Editing a minibinder against a bacterial UPF0033 domain protein

The target is a UPF0033 domain-containing protein from bacteria, possibly one domain of a longer chain. The binder is a helical minibinder of 91 residues.

Target sequence: MVNLIVDAKGLACPLPIVKAKKGIDSLEAGQIMEVLTTDKGSMKDFQAWVHQTKHELIEAKEDQGVFTFTVKKRS

Starting binder: DNEEKKELYKKISKIIEKIKEKLKKKGSDKGDDKAKKIIVIYIERIAEKAPSKDERSLEFIIRILNSLPNKSFKDEEYIETLEFLLSLISQ

Folding the sequences together gives this model.
Amino acid sequence: MVNLIVDAKGLACPLPIVKAKKGIDSLEAGQIMEVLTTDKGSMKDFQAWVHQTKHELIEAKEDQGVFTFTVKKRS
Amino acid sequence: DNEEKKELYKKISKIIEKIKEKLKKKGSDKGDDKAKKIIVIYIERIAEKAPSKDERSLEFIIRILNSLPNKSFKDEEYIETLEFLLSLISQ
Repeated sequence: MVNLIVDAKGLACPLPIVKAKKGIDSLEAGQIMEVLTTDKGSMKDFQAWVHQTKHELIEAKEDQGVFTFTVKKRS
Repeated sequence: DNEEKKELYKKISKIIEKIKEKLKKKGSDKGDDKAKKIIVIYIERIAEKAPSKDERSLEFIIRILNSLPNKSFKDEEYIETLEFLLSLISQ
């Protein structure tokens, strides 16, 4: 169940992860955010970001230039 | 070892100086003086806290910082990016 969708398509680094951080700060622990991006560096950036913040990256996929990241907020 | 972290500190310092130089070039705009002061305060804080961070964190911080000198970001986007970095480095 996705609790928040953040549309960051068309934005260049670092704005997609900046918007993702703002989105997940509005959530409670265990809630799920989906982020849409088109920036080619997003896969690397989101993997690094969730690793450092201890959030869970449930899914990361790319389809026709659109990246979708499903992130579960941890404590 | 410390040798790789020293190189990362050098990179951070160079990027910060580039940001400061770009702020001087854009200093002719009215009403921007408050935003420039905030940006300088934030980048100085990032530099101050960087030595306490591990190599992986520094590499991520460098990637984000390196995106700033080459972009025509609005003042809000600069400040938001720096606040993001400060939140990471304070953890």

The target's site is largely helical, with a nonpolar patch made of P14, L15, I17, V18, A48 and W49. Around it lie C13 and polar residues including K21, K22, D45, H51 and Q52. The starting binder covers this surface with helices 3 and 4.

Nothing here is measured in the lab: the structures are predicted, and each effect is judged from those predictions. All edits are to the binder, and each design is made from and compared with the baseline, the best design so far.

Design 1. Y9R replaces a helix 1 tyrosine that has no steady contact with the target. The result is a predicted gain, and Y9R enters the baseline. The arginine makes no steady contact either, so the interface does not explain the gain.

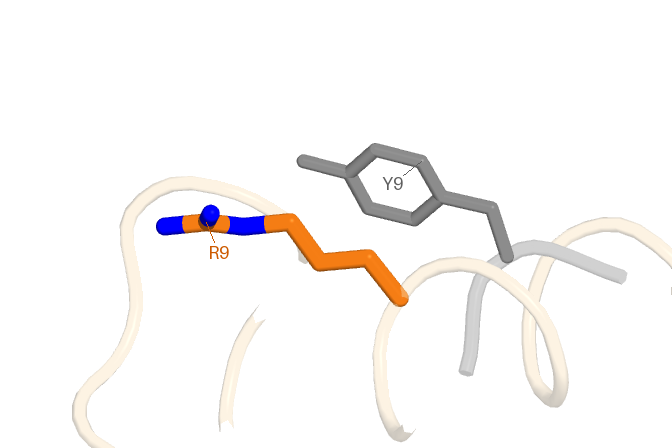
Y9R, with no target residue near enough to draw; close-ups show the old side chain in gray, the new one in orange and target residues in blue. The close-ups each come from a single predicted structure, whose polar contacts are dashed; the discussion ignores those that don't recur across predictions.

Design 2. I64V shortens a helix 3 residue resting on target P14, while F84Y adds a hydroxyl to a helix 4 ring lying against target I17, V18, K21 and W49. Together they give a predicted loss and are dropped. V64 still reaches P14, and Y84 gains a hydrogen bond to W49 but leaves V18. Binder R63 and S67 form hydrogen bonds to the target backbone, while binder F60 comes off W49 and E77 off L15. The new bonds may not repay the lost nonpolar packing, though neither edit can be blamed alone.

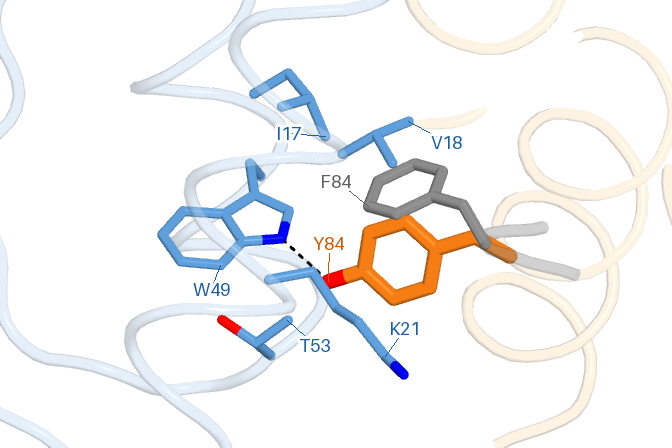
F84Y with target I17, V18, K21, W49 and T53.

Design 3. E77I puts a branched hydrocarbon in place of a helix 4 glutamate that lies against target L15. The prediction is essentially unchanged, and the baseline stays. I77 keeps the L15 contact, and binder R56 picks up target A48. The glutamate's carbon stem may already supply what L15 can use.

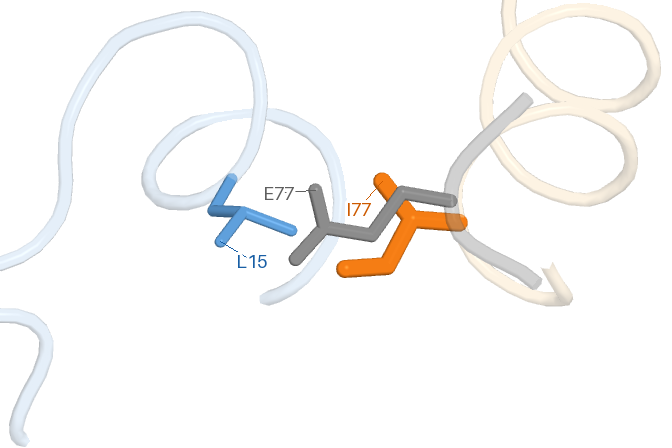
E77I beside target L15.

Design 4. F84G removes the ring that covers target I17, V18, K21 and W49, and S87P replaces a helix 4 serine that grazes K21. A predicted loss follows, and neither edit is kept. G84 only brushes K21, P87 has no steady contact, and binder E77 and T81 lose target L15 and P14, although binder L85 now reaches P14. The missing ring is a plausible cause, but glycine and proline also both tend to destabilize a helix.

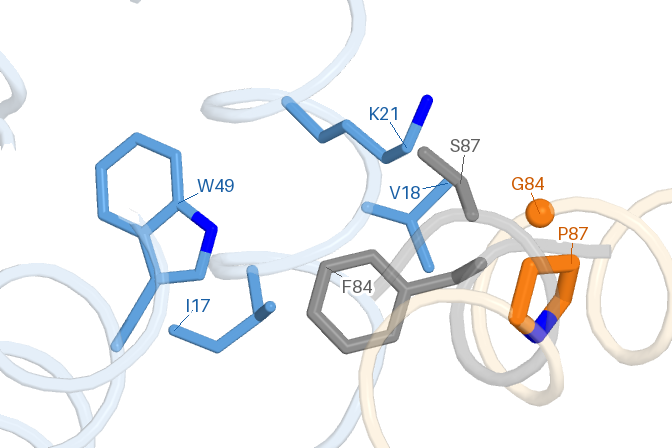
F84G and S87P with target I17, V18, K21 and W49.

Design 5. D54Y changes a loop aspartate that hydrogen bonds to target H51, and S67L enlarges a helix 3 serine at the fringe of target C13 and P14. The predicted loss is large, so the pair is discarded. The binder cannot be placed on the target with confidence, leaving no new contacts to read. Either larger side chain might crowd the edge of the site.

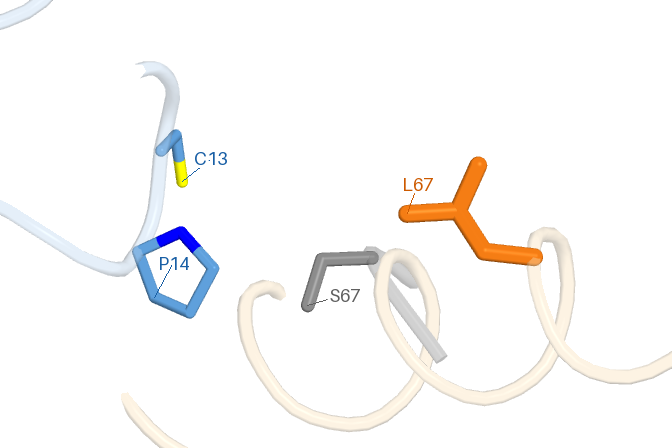
S67L near target C13 and P14, with the variant laid onto the baseline's pose.

Design 6. F60K puts a positive charge in helix 3, where the phenylalanine sits against target I17, D45, A48 and W49. S87D adds a negative charge where the serine skims target K21. This pair brings a large predicted loss and is set aside. No reliable bound arrangement emerges, even though each new charge has an opposite one nearby. Burying lysine in a mostly nonpolar patch is probably costly, but S87D may contribute.

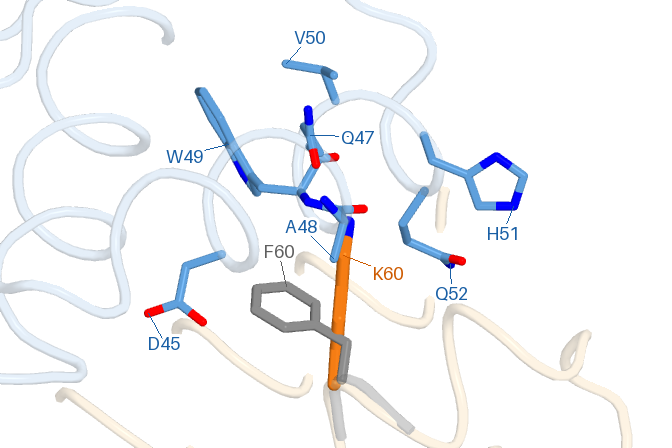
F60K with target D45, A48, W49 and their neighbors, the variant overlaid on the baseline's pose.

Design 7. E77F replaces the glutamate beside target L15 with an aromatic ring. It comes out as a predicted loss, and E77 stays. F77 still lies against L15, so the contacts offer no explanation. Since isoleucine is tolerated here, the ring's bulk or shape is a likelier problem than the loss of charge.

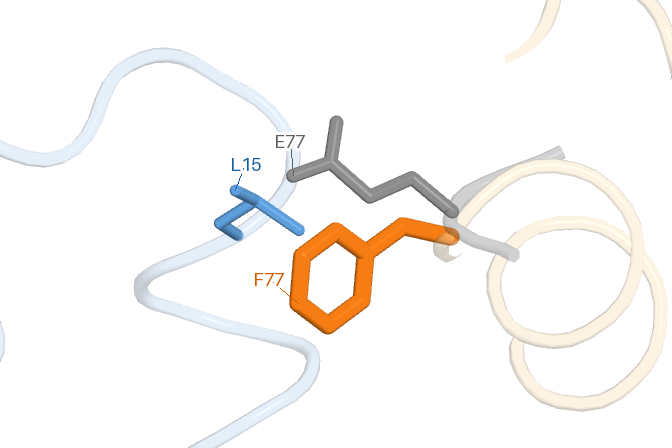
E77F beside target L15.

Design 8. K53S shortens a loop lysine that only just reaches target Q52. There is no clear predicted change, and the edit is not adopted. S53 has no steady target contact, which suggests that the lysine's glancing touch adds little.

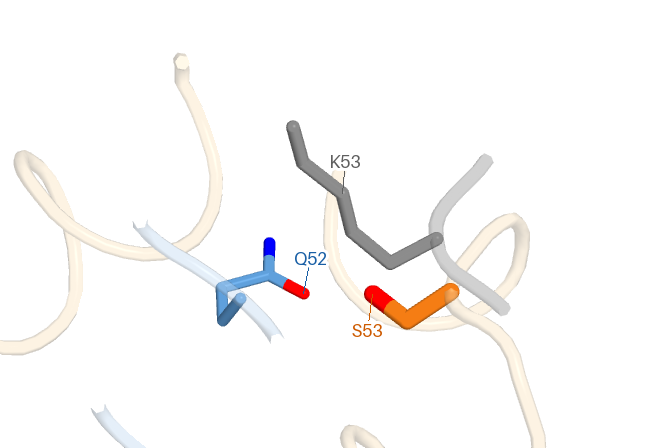
K53S near target Q52.

Design 9. F60D swaps the ring against target I17, D45, A48 and W49 for a short acid. The outcome is a large predicted loss, and the baseline holds. Again the binder finds no convincing placement. This time position 60 alone is responsible: aspartate probably leaves the nonpolar patch poorly covered and may also repel target D45.

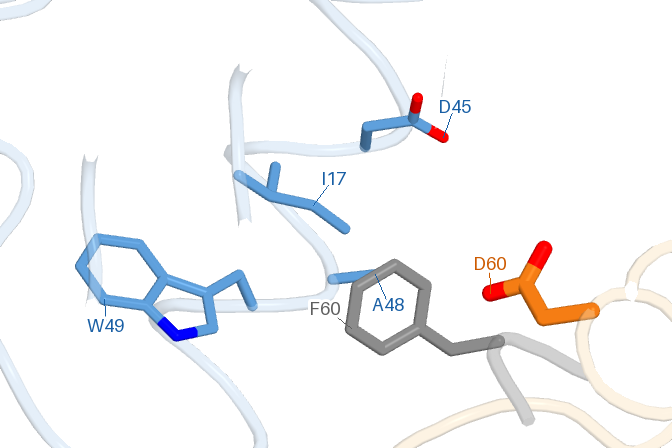
F60D with target I17, D45, A48 and W49, the variant laid onto the baseline's pose.

Design 10. F60L puts a smaller nonpolar side chain at that same position. T81S removes a methyl group from a helix 4 threonine resting on target P14. A large predicted gain results, and both edits join Y9R in the baseline. L60 retains the phenylalanine's partners, while S81 only grazes P14 and V18. Elsewhere, binder E59 forms a salt bridge with target K44, binder R56 meets A48, and binder Q91 meets Q52. Smaller side chains may let the helices seat better while position 60 stays nonpolar, but the credit cannot be divided between the edits.

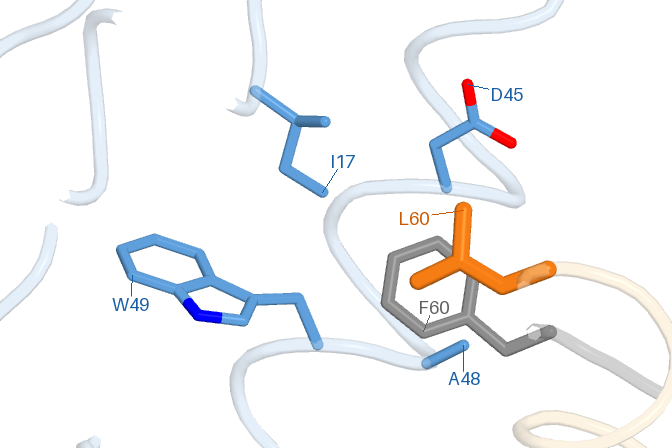
F60L with target I17, D45, A48 and W49.

Design 11. K71N replaces a loop lysine in light contact with target P14. This is a predicted loss, so K71 remains. N71 hydrogen bonds to the backbone of target C13, binder S67 settles on C13, and binder F73 reaches P14 and L15. Meanwhile binder D54 loses its hydrogen bond to target H51. The added contacts may reflect a less favorable seating, but they do not account for the result.

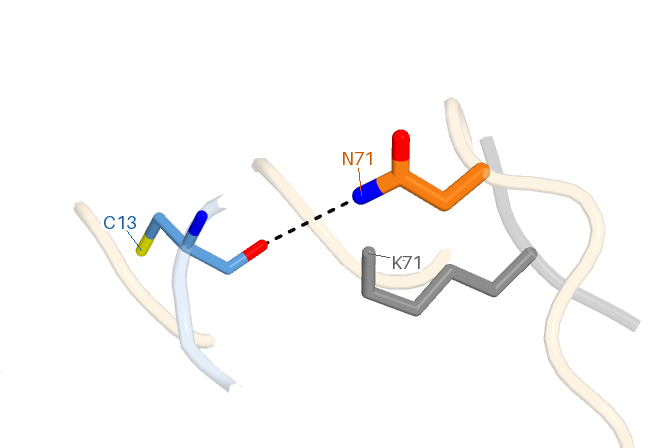
K71N beside target C13, with the baseline binder laid onto the new pose.

Design 12. L88V shortens a helix 4 leucine nestled against target W49 and Q52. The design shows a large predicted loss and is dropped. V88 keeps both partners, and its backbone hydrogen bonds to Q52. Binder E80 gains target V18, but binder L60 leaves W49, Q91 leaves Q52, and the E59 salt bridge to target K44 breaks. Valine has less reach and suits helices less well, so it may unsettle the packing around W49.

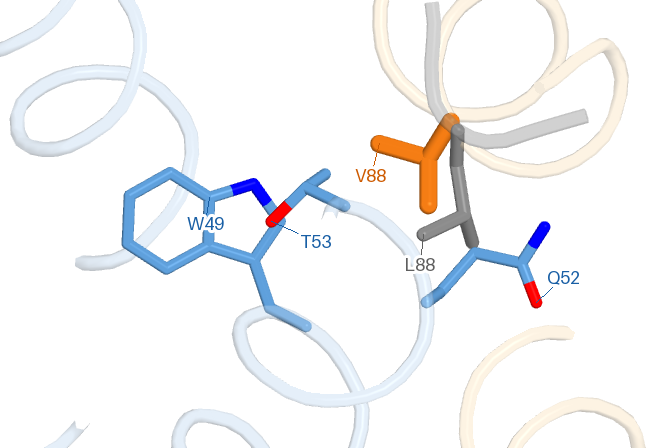
L88V with target W49, Q52 and T53.

Design 13. S57P replaces a helix 3 serine that hydrogen bonds to target Q52. Q91E charges the terminal glutamine, which lies against target Q52 and T53 and hydrogen bonds to R74. The two produce a large predicted loss and are not carried forward. P57 touches Q52 without the hydrogen bond, and E91 forms a salt bridge with R74 but leaves Q52 and T53. A new bond from the binder's L88 backbone to Q52 also appears. Losing the side-chain contacts around Q52 may matter, as may proline's rigidity; the edits are not separated.

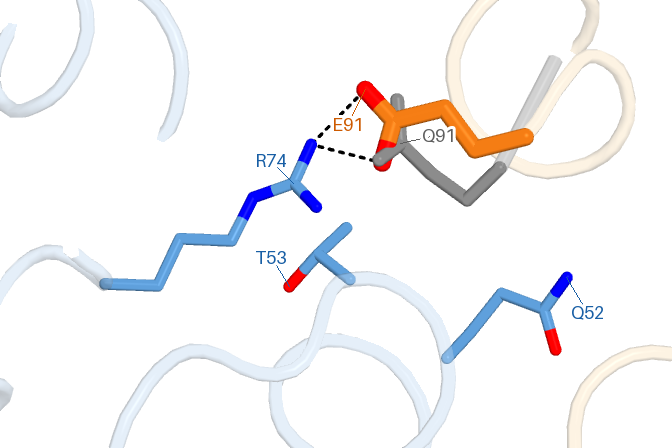
Q91E with target Q52, T53 and R74.

Design 14. R56S trims a helix 3 arginine that leans on target A48. The edit yields a predicted gain and joins the baseline. S56 scarcely reaches A48, and binder D54 loses its hydrogen bond to target H51. Fewer contacts do not explain a gain, though a long, charged side chain may be awkward to accommodate at this edge.

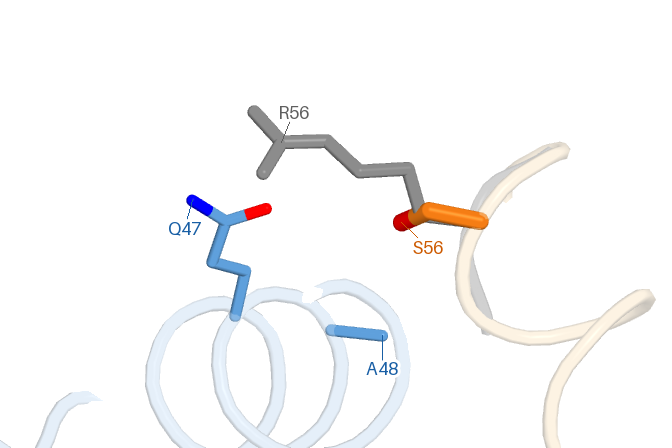
R56S with target Q47 and A48.

Design 15. K71N returns on the updated baseline, where the lysine has no steady target contact. Here the predicted loss is large, and K71 is again retained. N71 brushes target A12 and C13, and binder F73 once more reaches P14 and L15, while binder L60 loses I17 and S87 loses K21. Both K71N designs suggest that this loop influences how the rest of the binder sits.

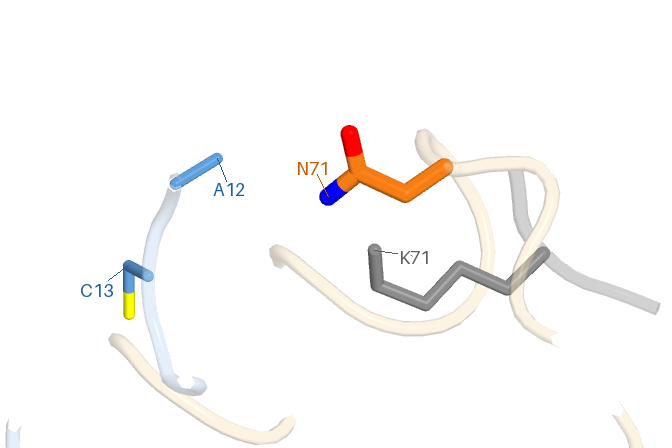
K71N near target A12 and C13, with the baseline binder laid onto the new pose.

Design 16. A50I enlarges a helix 2 alanine with no steady target contact. A predicted loss leaves the baseline as it is. I50 also stays clear of the target, and binder D54 regains its bond to target H51. The cause may lie in the binder's own packing, since the interface shows none.

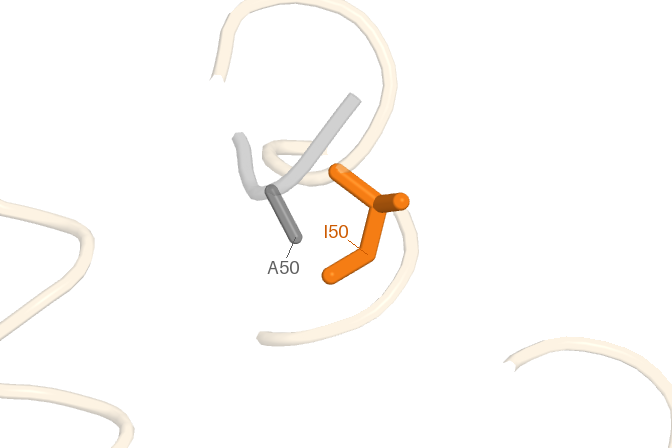
A50I, with no target residue close enough to draw.

Design 17. E76Q neutralizes a helix 4 glutamate that makes no steady contact with the target. The prediction holds level, and E76 is kept. Q76 makes no steady contact either, so this charge seems to matter little. The bond from binder D54 to target H51 reappears without evident benefit.

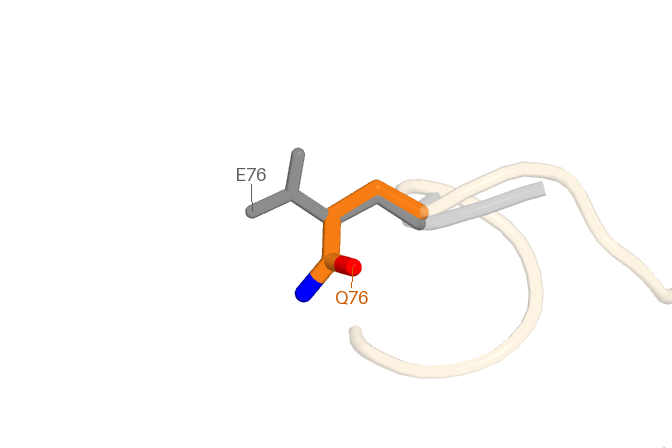
E76Q, with no target residue within drawing range.

The best overall is design 14, carrying Y9R, R56S, F60L and T81S. It is a large predicted gain over the start, with a confidently modelled interface.

Final binder: DNEEKKELRKKISKIIEKIKEKLKKKGSDKGDDKAKKIIVIYIERIAEKAPSKDESSLELIIRILNSLPNKSFKDEEYIESLEFLLSLISQ

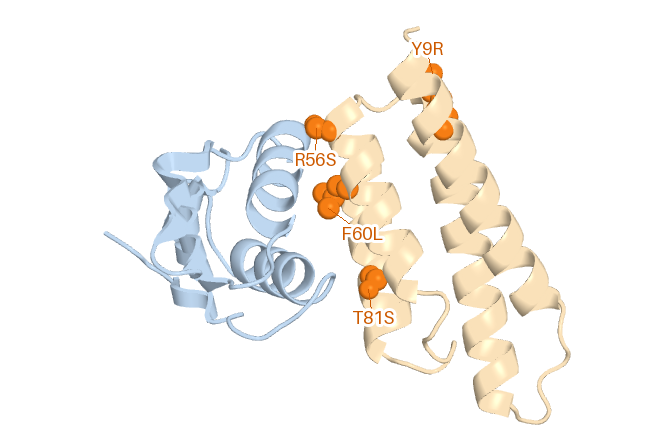
The final complex, with the target in pale blue, the binder in pale orange and the side chains changed from the start as orange spheres.

The predictions favor a nonpolar core covering target I17, V18, A48 and W49. Binder position 60 does best with leucine, tested together with serine at 81. Phenylalanine at 84 and leucine at 88 complete the cover of W49, while binder I64 and E77 meet target P14 and L15. Around this core, the favored design has salt bridges from binder R63 to target D39 and D45 and from binder E80 to target K22, though neither binder residue was edited. Binder S57 and Q91 engage target Q52, and serine is preferred to arginine at 56.

The predictions argue against charge at 60, particularly aspartate, and against valine at 88, phenylalanine at 77, asparagine at 71 and isoleucine at 50. Both designs that add a helical proline also lose, although each carries another edit. An extra hydrogen bond or salt bridge is no guarantee of a predicted gain, especially when existing packing is lost along the way.